A lone tryptophan lies at one end of the binding site on this bacterial antitoxin, and from it a largely helical surface of hydrophobic and charged side chains extends back along the chain. An 89-residue minibinder was varied against this site. All structures and outcomes here were predicted computationally, and no binding was measured.

Target: MKVELVTTLKRQATKILSELHASKEPVLITEHGQPSAYLLDVDDYEFMQKRIAILEGIARGEKAISDNRVVSHEAAKEKMNKWL

Starting binder: SSSYSEEELRKLAEEAADALAAALAKESSGPGSKKLAKELREEFIKRVERAAKSGGKDLLSVIASILIEAGEPFIEDEDFRKFLRKFFR

This is the structural model for those sequences.
Amino acid sequence: MKVELVTTLKRQATKILSELHASKEPVLITEHGQPSAYLLDVDDYEFMQKRIAILEGIARGEKAISDNRVVSHEAAKEKMNKWL
Amino acid sequence: SSSYSEEELRKLAEEAADALAAALAKESSGPGSKKLAKELREEFIKRVERAAKSGGKDLLSVIASILIEAGEPFIEDEDFRKFLRKFFR
């Protein structure tokens, strides 16, 4: 993980962002010697968010089945109407 | 159940997992992301098979139930939408 001071970010923002998007390596920004923020590539952020959403969806589906709330193939087809 | 053999249902589970993994992989830009998408594929299959076996539920209904929940992030992905039309045909 790369670590950069906030003052370095102020001076070299374009370079830091360019390197971030090219390497995909997150950047930790520090202020007064303390961790303050992470910079993440936008595509990697979206990937992480969507992967979490899929895993949460799988868990919800499993929970519904465990609670005997499984939908039939035909009922699932009806729920998909607005997606299709 | 007479409409699909056990092998055909297992193949449908794999096709659903492939569709999800492919949709997720479009969000990635590196090899590490491809590995995570493949792991997601295997996790989906494992969870579907476990849910069907433990509850004695019809495998087709289990696949459909989990897919509806897991596929929500990709409702605007045209390739995923094409898969859903085929699956729910």
């Amino acid at each position: 993980m790369k670590v950069e001071l906030v003052t370095t970010l102020k001076r070299q923002a374009t370079k830091i962002l360019s390197e971030l998007h090219a390497s995909k390596e997150p950047v930790l920004i520090t202020e007064h010697g303390q961790p303050s923020a992470y910079l993440l590539d936008v595509d990697d952020y979206e990937f992480m968010q969507k992967r979490i959403a899929i895993l949460e969806g799988i868990a919800r589906g499993e929970k519904a089945i465990s609670d005997n709330r499984v939908v039939s193939h035909e009922a699932a087809k009806e729920k998909m109407n607005k997606w299709l | 159940s007479s409409s699909y053999s056990e092998e055909e249902l297992r193949k449908l589970a794999e096709e659903a997992a492939d569709a999800l993994a492919a949709a997720l992989a479009k969000e990635s830009s590196g090899p590490g992301s491809k590995k995570l998408a493949k792991e997601l594929r295997e996790e989906f299959i494992k969870r579907v098979e476990r849910a069907a076996k433990s509850g004695g539920k019809d495998l087709l209904s289990v696949i459909a139930s989990i897919l509806i929940e897991a596929g929500e992030p990709f409702i605007e992905d045209e390739d995923f939408r094409k898969f859903l039309r085929k699956f729910f045909r």

Each mutant was made from the best design so far and compared with it. All substitutions were in the binder.

## Position 68

Changing I to M at position 68, in helix 3, left the score about level, and isoleucine stayed. Both side chains packed against target A76, K79 and M80, so the more flexible methionine apparently added nothing.

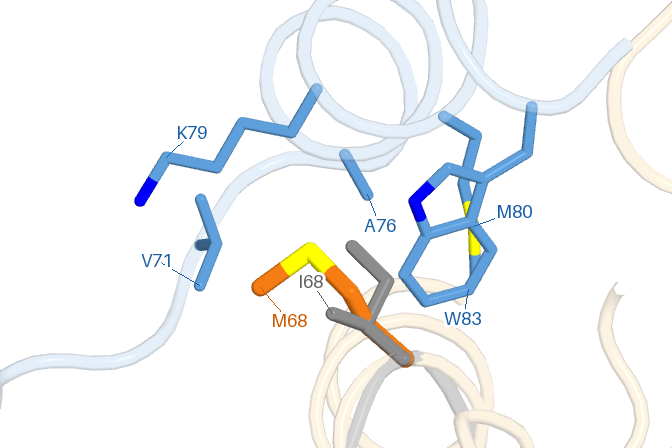
I to M at position 68 near target A76, K79 and M80, with the old side chain gray, the new orange and the target blue. In every panel, a dashed line is a polar contact in that particular model; a bond that most other predictions lack is treated as absent in the text.

## Positions 47 and 68

R to Y at position 47 with I to V at position 68 was far inferior by the score. In helix 2, binder R47 had lain against target I58 and formed a salt bridge with E62, which tyrosine cannot do. The mutant could not be placed reliably on the target, and neither substitution could be blamed alone.

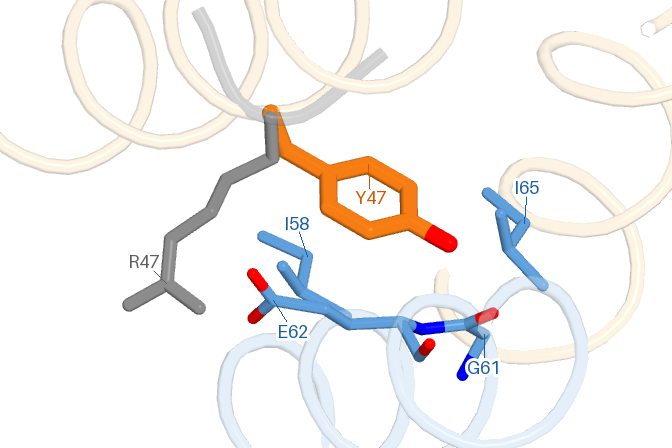
R to Y at position 47, near target I58 and E62.

## Position 75

I to L at position 75 proved superior by the score and was carried forward. The loop isoleucine had touched target W83, whereas leucine reached both W83 and M80. Branching farther from the backbone probably suited this hydrophobic pair. Binder F87 and F88 also gained packing, while binder R81 and L84 lost some.

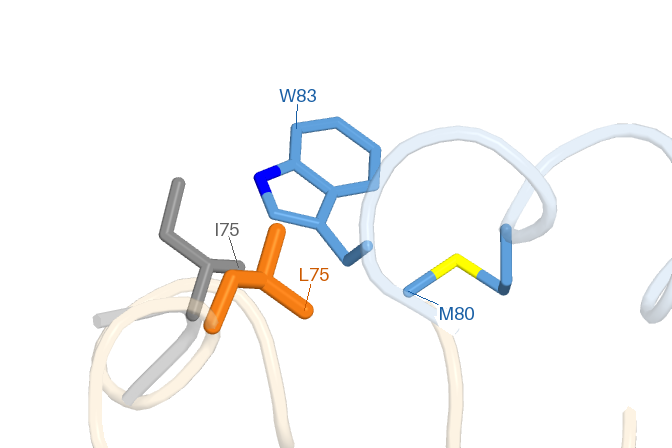
I to L at position 75, near target M80 and W83.

## Position 69

The score hardly moved with E to P at position 69, which was not kept. Proline preserved the helix 3 contact with target G57 but lost the packing and salt bridge with R60, suggesting that this ion pair was dispensable.

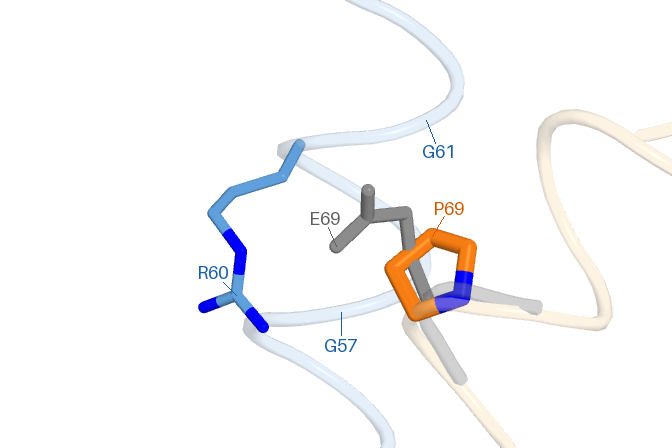
E to P at position 69, near target G57 and R60.

## Position 85

R to E at position 85, in helix 4, gave a far inferior score. Both residues packed against target L84, but binder F88 lost its contact with that leucine and its backbone hydrogen bond to target K77. The new negative charge may have been repelled by the target's terminal carboxylate.

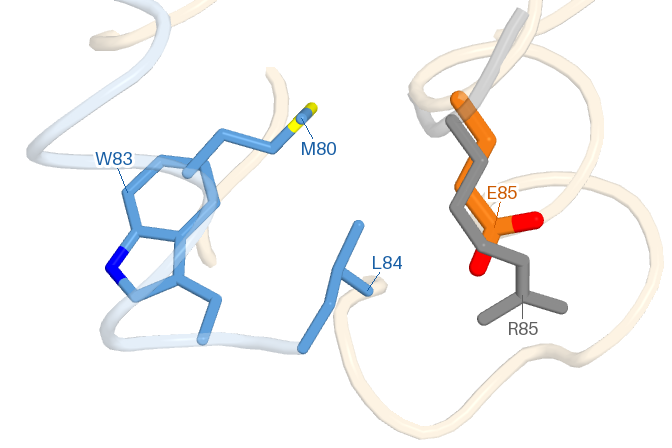
R to E at position 85, near target W83 and L84.

## Positions 70 and 87

The mutant combining A to I at position 70 and F to Q at position 87 was markedly inferior. Isoleucine in helix 3 packed against target I54, G57 and I58, which alanine had only grazed. Glutamine in helix 4, however, gave up phenylalanine's packing and backbone hydrogen bond with target H73. Either crowding or the missing ring could have been responsible.

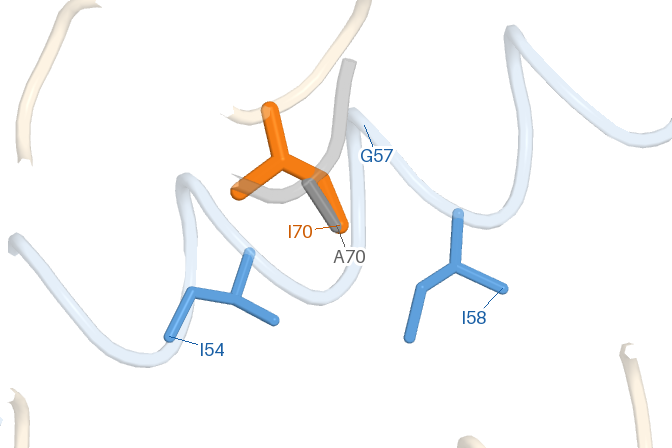
A to I at position 70, near target I54, G57 and I58.

## Position 81

By the score, R to K at position 81 was inferior. The helix 4 arginine had hydrogen-bonded to the backbone of target W83, while lysine only brushed W83 and L84, and binder L75 lost target M80. Arginine's reach and hydrogen bonding seemed to matter beyond its charge.

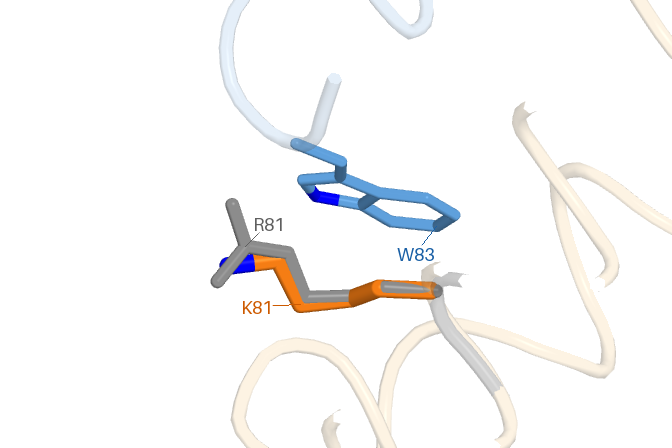
R to K at position 81, near target W83.

## Position 50

R to N at position 50 made little difference and was not adopted. Arginine in helix 2 had formed a salt bridge with target E62, whereas asparagine made no lasting contact. Binder R47, which also paired with E62, may have sufficed.

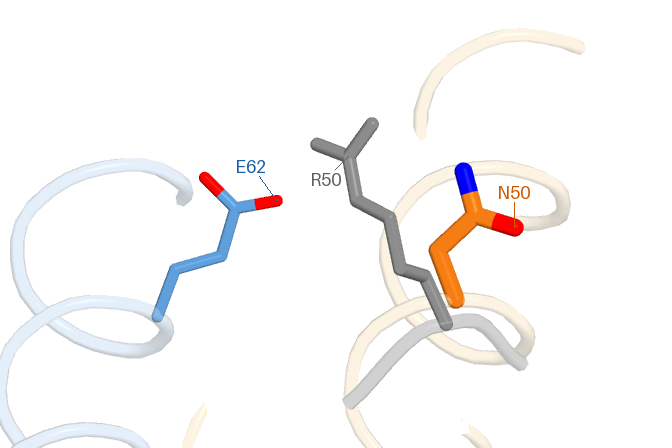
R to N at position 50, near target E62.

## Positions 24 and 51

Together, L to Q at position 24 and A to R at position 51 scored as far inferior. Binder L24, in helix 1, had nestled among target F47, K50, R51 and I54, and binder A51, in helix 2, had met target I65. No dependable binding arrangement emerged. Both substitutions put polar groups against hydrophobic surface, so either might have disrupted it.

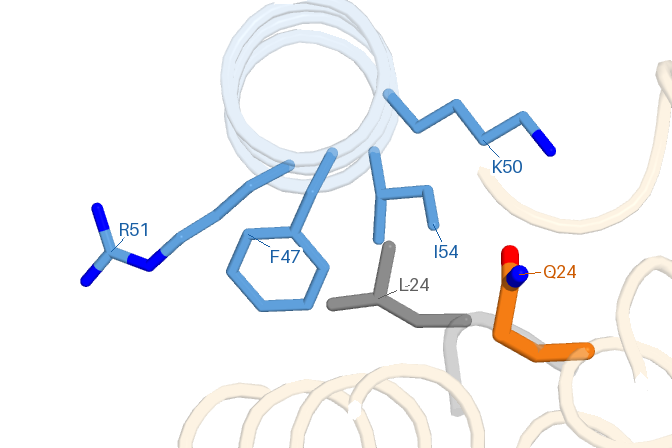
L to Q at position 24, near target F47, K50, R51 and I54.

## Positions 27 and 30

E to Y at position 27 with G to S at position 30 was superior by the score and became the best design so far. In helix 1, tyrosine gave up glutamate's salt bridge to target K50, kept the packing on F47 and K50, and added E46. The loop serine, like glycine, scarcely reached target K24 and D44. The broad aromatic ring was the likelier cause, although it was not tested alone.

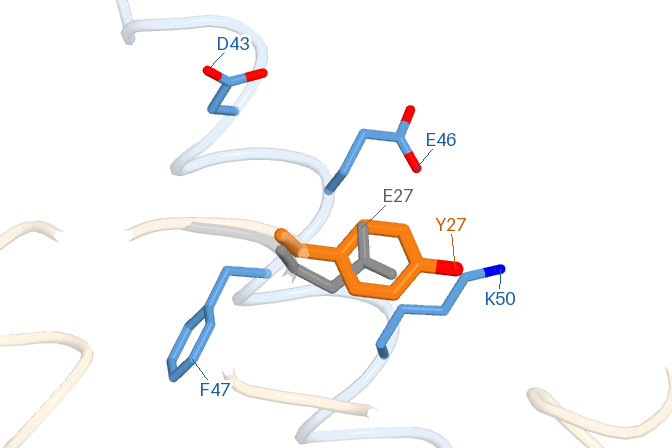
E to Y at position 27, near target E46, F47 and K50.

## Position 87

An inferior score followed F to V at position 87. Valine retained the backbone hydrogen bond to target H73 but not the packing, and binder F88 lost its hydrogen bond to target K77. This single substitution pointed to a need for the large ring against the histidine.

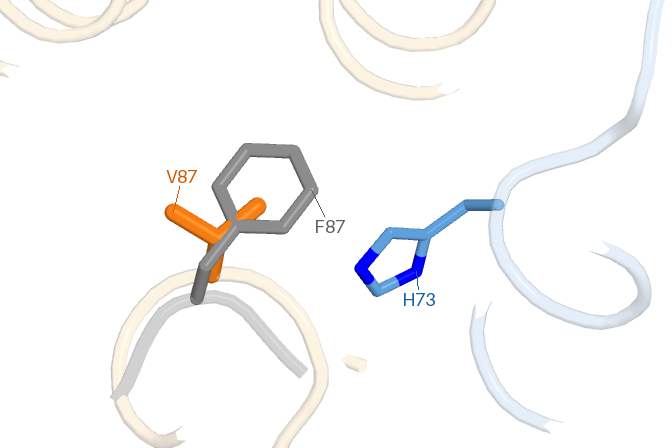
F to V at position 87, near target H73.

## Positions 64 and 87

A to F at position 64, paired with F to D at position 87, was inferior by the score. The new helix 3 phenylalanine packed on target H73 and A76, which alanine had hardly reached. Aspartate made no stable contact, and binder F88 lost its hold on target H73 and L84. The added ring apparently did not compensate, though its own effect was not isolated.

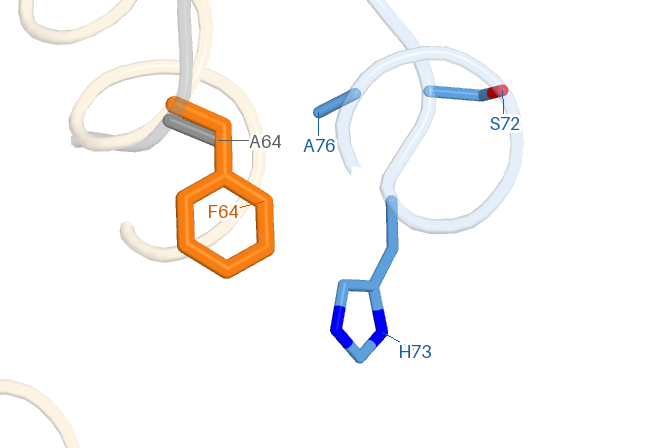
A to F at position 64, near target H73 and A76.

## Positions 60 and 85

The score rated L to I at position 60 with R to K at position 85 inferior. Isoleucine in helix 3 still touched target H73. Lysine still packed on target L84 but lacked the hydrogen bond that arginine now made to its backbone. That loss offered a plausible, unproven explanation.

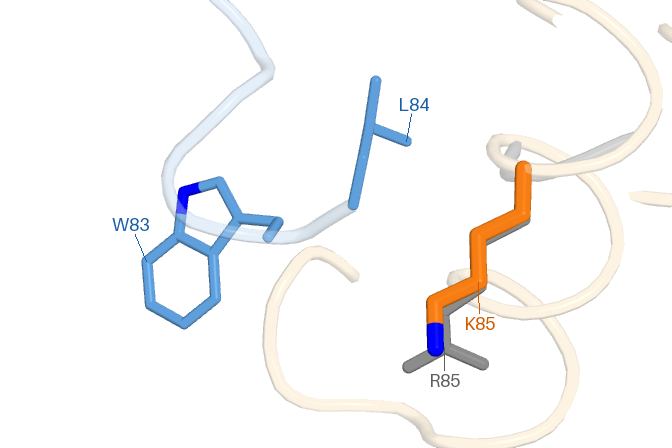
R to K at position 85, near target W83 and L84.

## Positions 50 and 70

R to K at position 50 with A to S at position 70 scored about the same, and neither was retained. Lysine did not sustain the salt bridge to target E62, again suggesting that it was expendable. Serine, only slightly larger than alanine, settled against target I54.

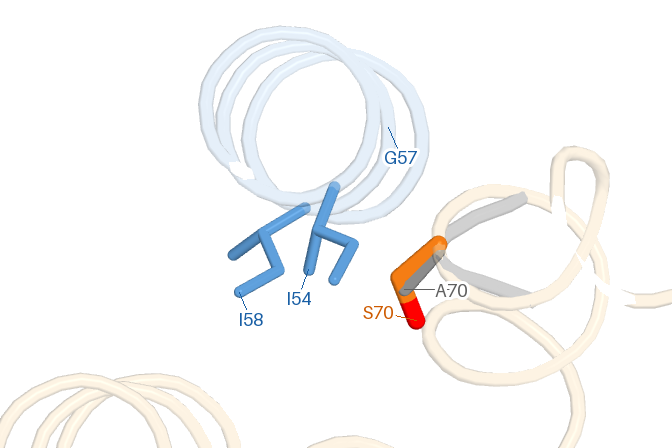
A to S at position 70, near target I54, G57 and I58.

## Positions 70 and 88

With A to L at position 70 and F to L at position 88, the mutant was inferior. L70 packed on target I54 and G57. In helix 4, L88 kept target K77 and M80 and added N81, but lost H73, A76, L84 and the backbone hydrogen bond to K77. Bulk at position 70 and a smaller residue at 88 were both possible causes.

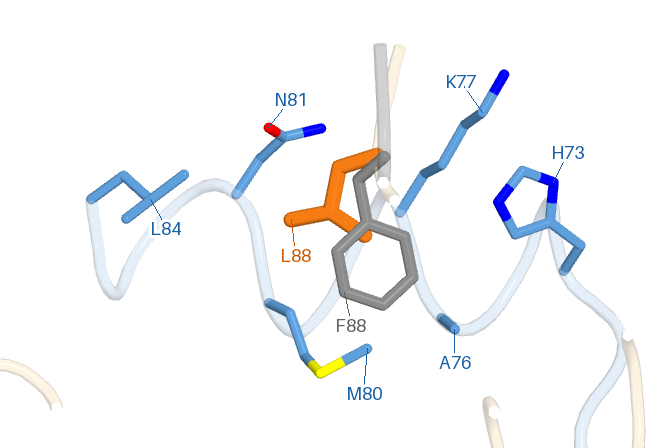
F to L at position 88, near target H73, A76, K77, M80 and L84.

## Positions 36 and 60

L to E at position 36 plus L to K at position 60 yielded an inferior score. Glutamate in helix 2 still met target F47 and R51, and lysine still met target H73, but binder R85 and F88 lost packing on target L84. The direct contacts did not explain the result, although charges may have suited these packed positions poorly.

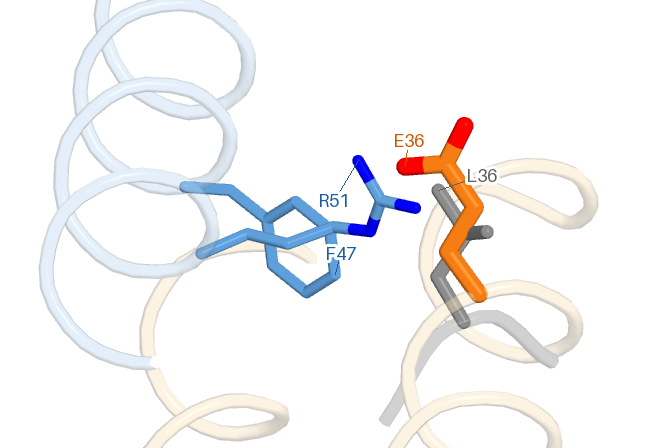
L to E at position 36, near target F47 and R51.

## Position 47

R to G at position 47 was inferior by the score. Glycine lost arginine's salt bridge with target E62 and almost all its packing on I58 and E62, and may have loosened helix 2. As with the tyrosine mutant, the result was consistent with a need for a long, positive side chain.

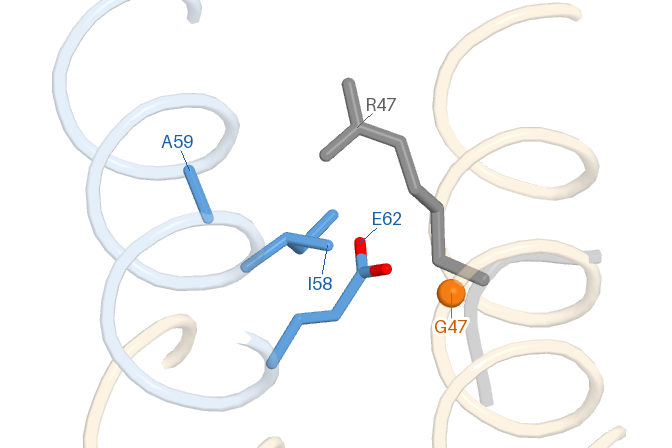
R to G at position 47, near target I58 and E62.

## The final design and the target's preferences

The best design overall carried I to L at position 75, E to Y at position 27 and G to S at position 30. It was far superior to the start by the score, with a confidently predicted interface.

Final binder: SSSYSEEELRKLAEEAADALAAALAKYSSSPGSKKLAKELREEFIKRVERAAKSGGKDLLSVIASILIEAGEPFLEDEDFRKFLRKFFR

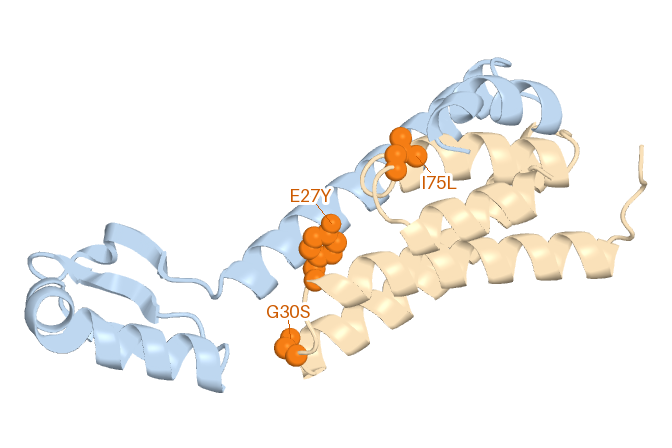
The final complex, with the target pale blue, the binder pale orange and the side chains that differed from the start as orange spheres.

The predictions favored hydrophobic cover at both ends of the site. Around target F47, this came from binder L24, L36 and Y27, although these were varied only in paired substitutions. At the other end, binder L75 suited target M80 and W83, F87 suited target H73, and F88 spanned target H73 to L84. Binder L40, F44 and I66 covered the hydrophobic middle but went untested.

Arginine was favored at binder position 47, facing target I58 and E62, and at positions 81 and 85, where it bonded to the backbone of the target's last two residues. The salt bridges from binder positions 50 and 69 appeared optional, and position 68 accepted methionine. The predictions argued against shrinking or removing the ring at position 87, placing lysine at 81 or glutamate at 85, and stripping the side chain from 47. Less certainly, they disfavored bulk at position 70, a smaller residue at 88, and polar replacements at 24, 36, 51 and 60.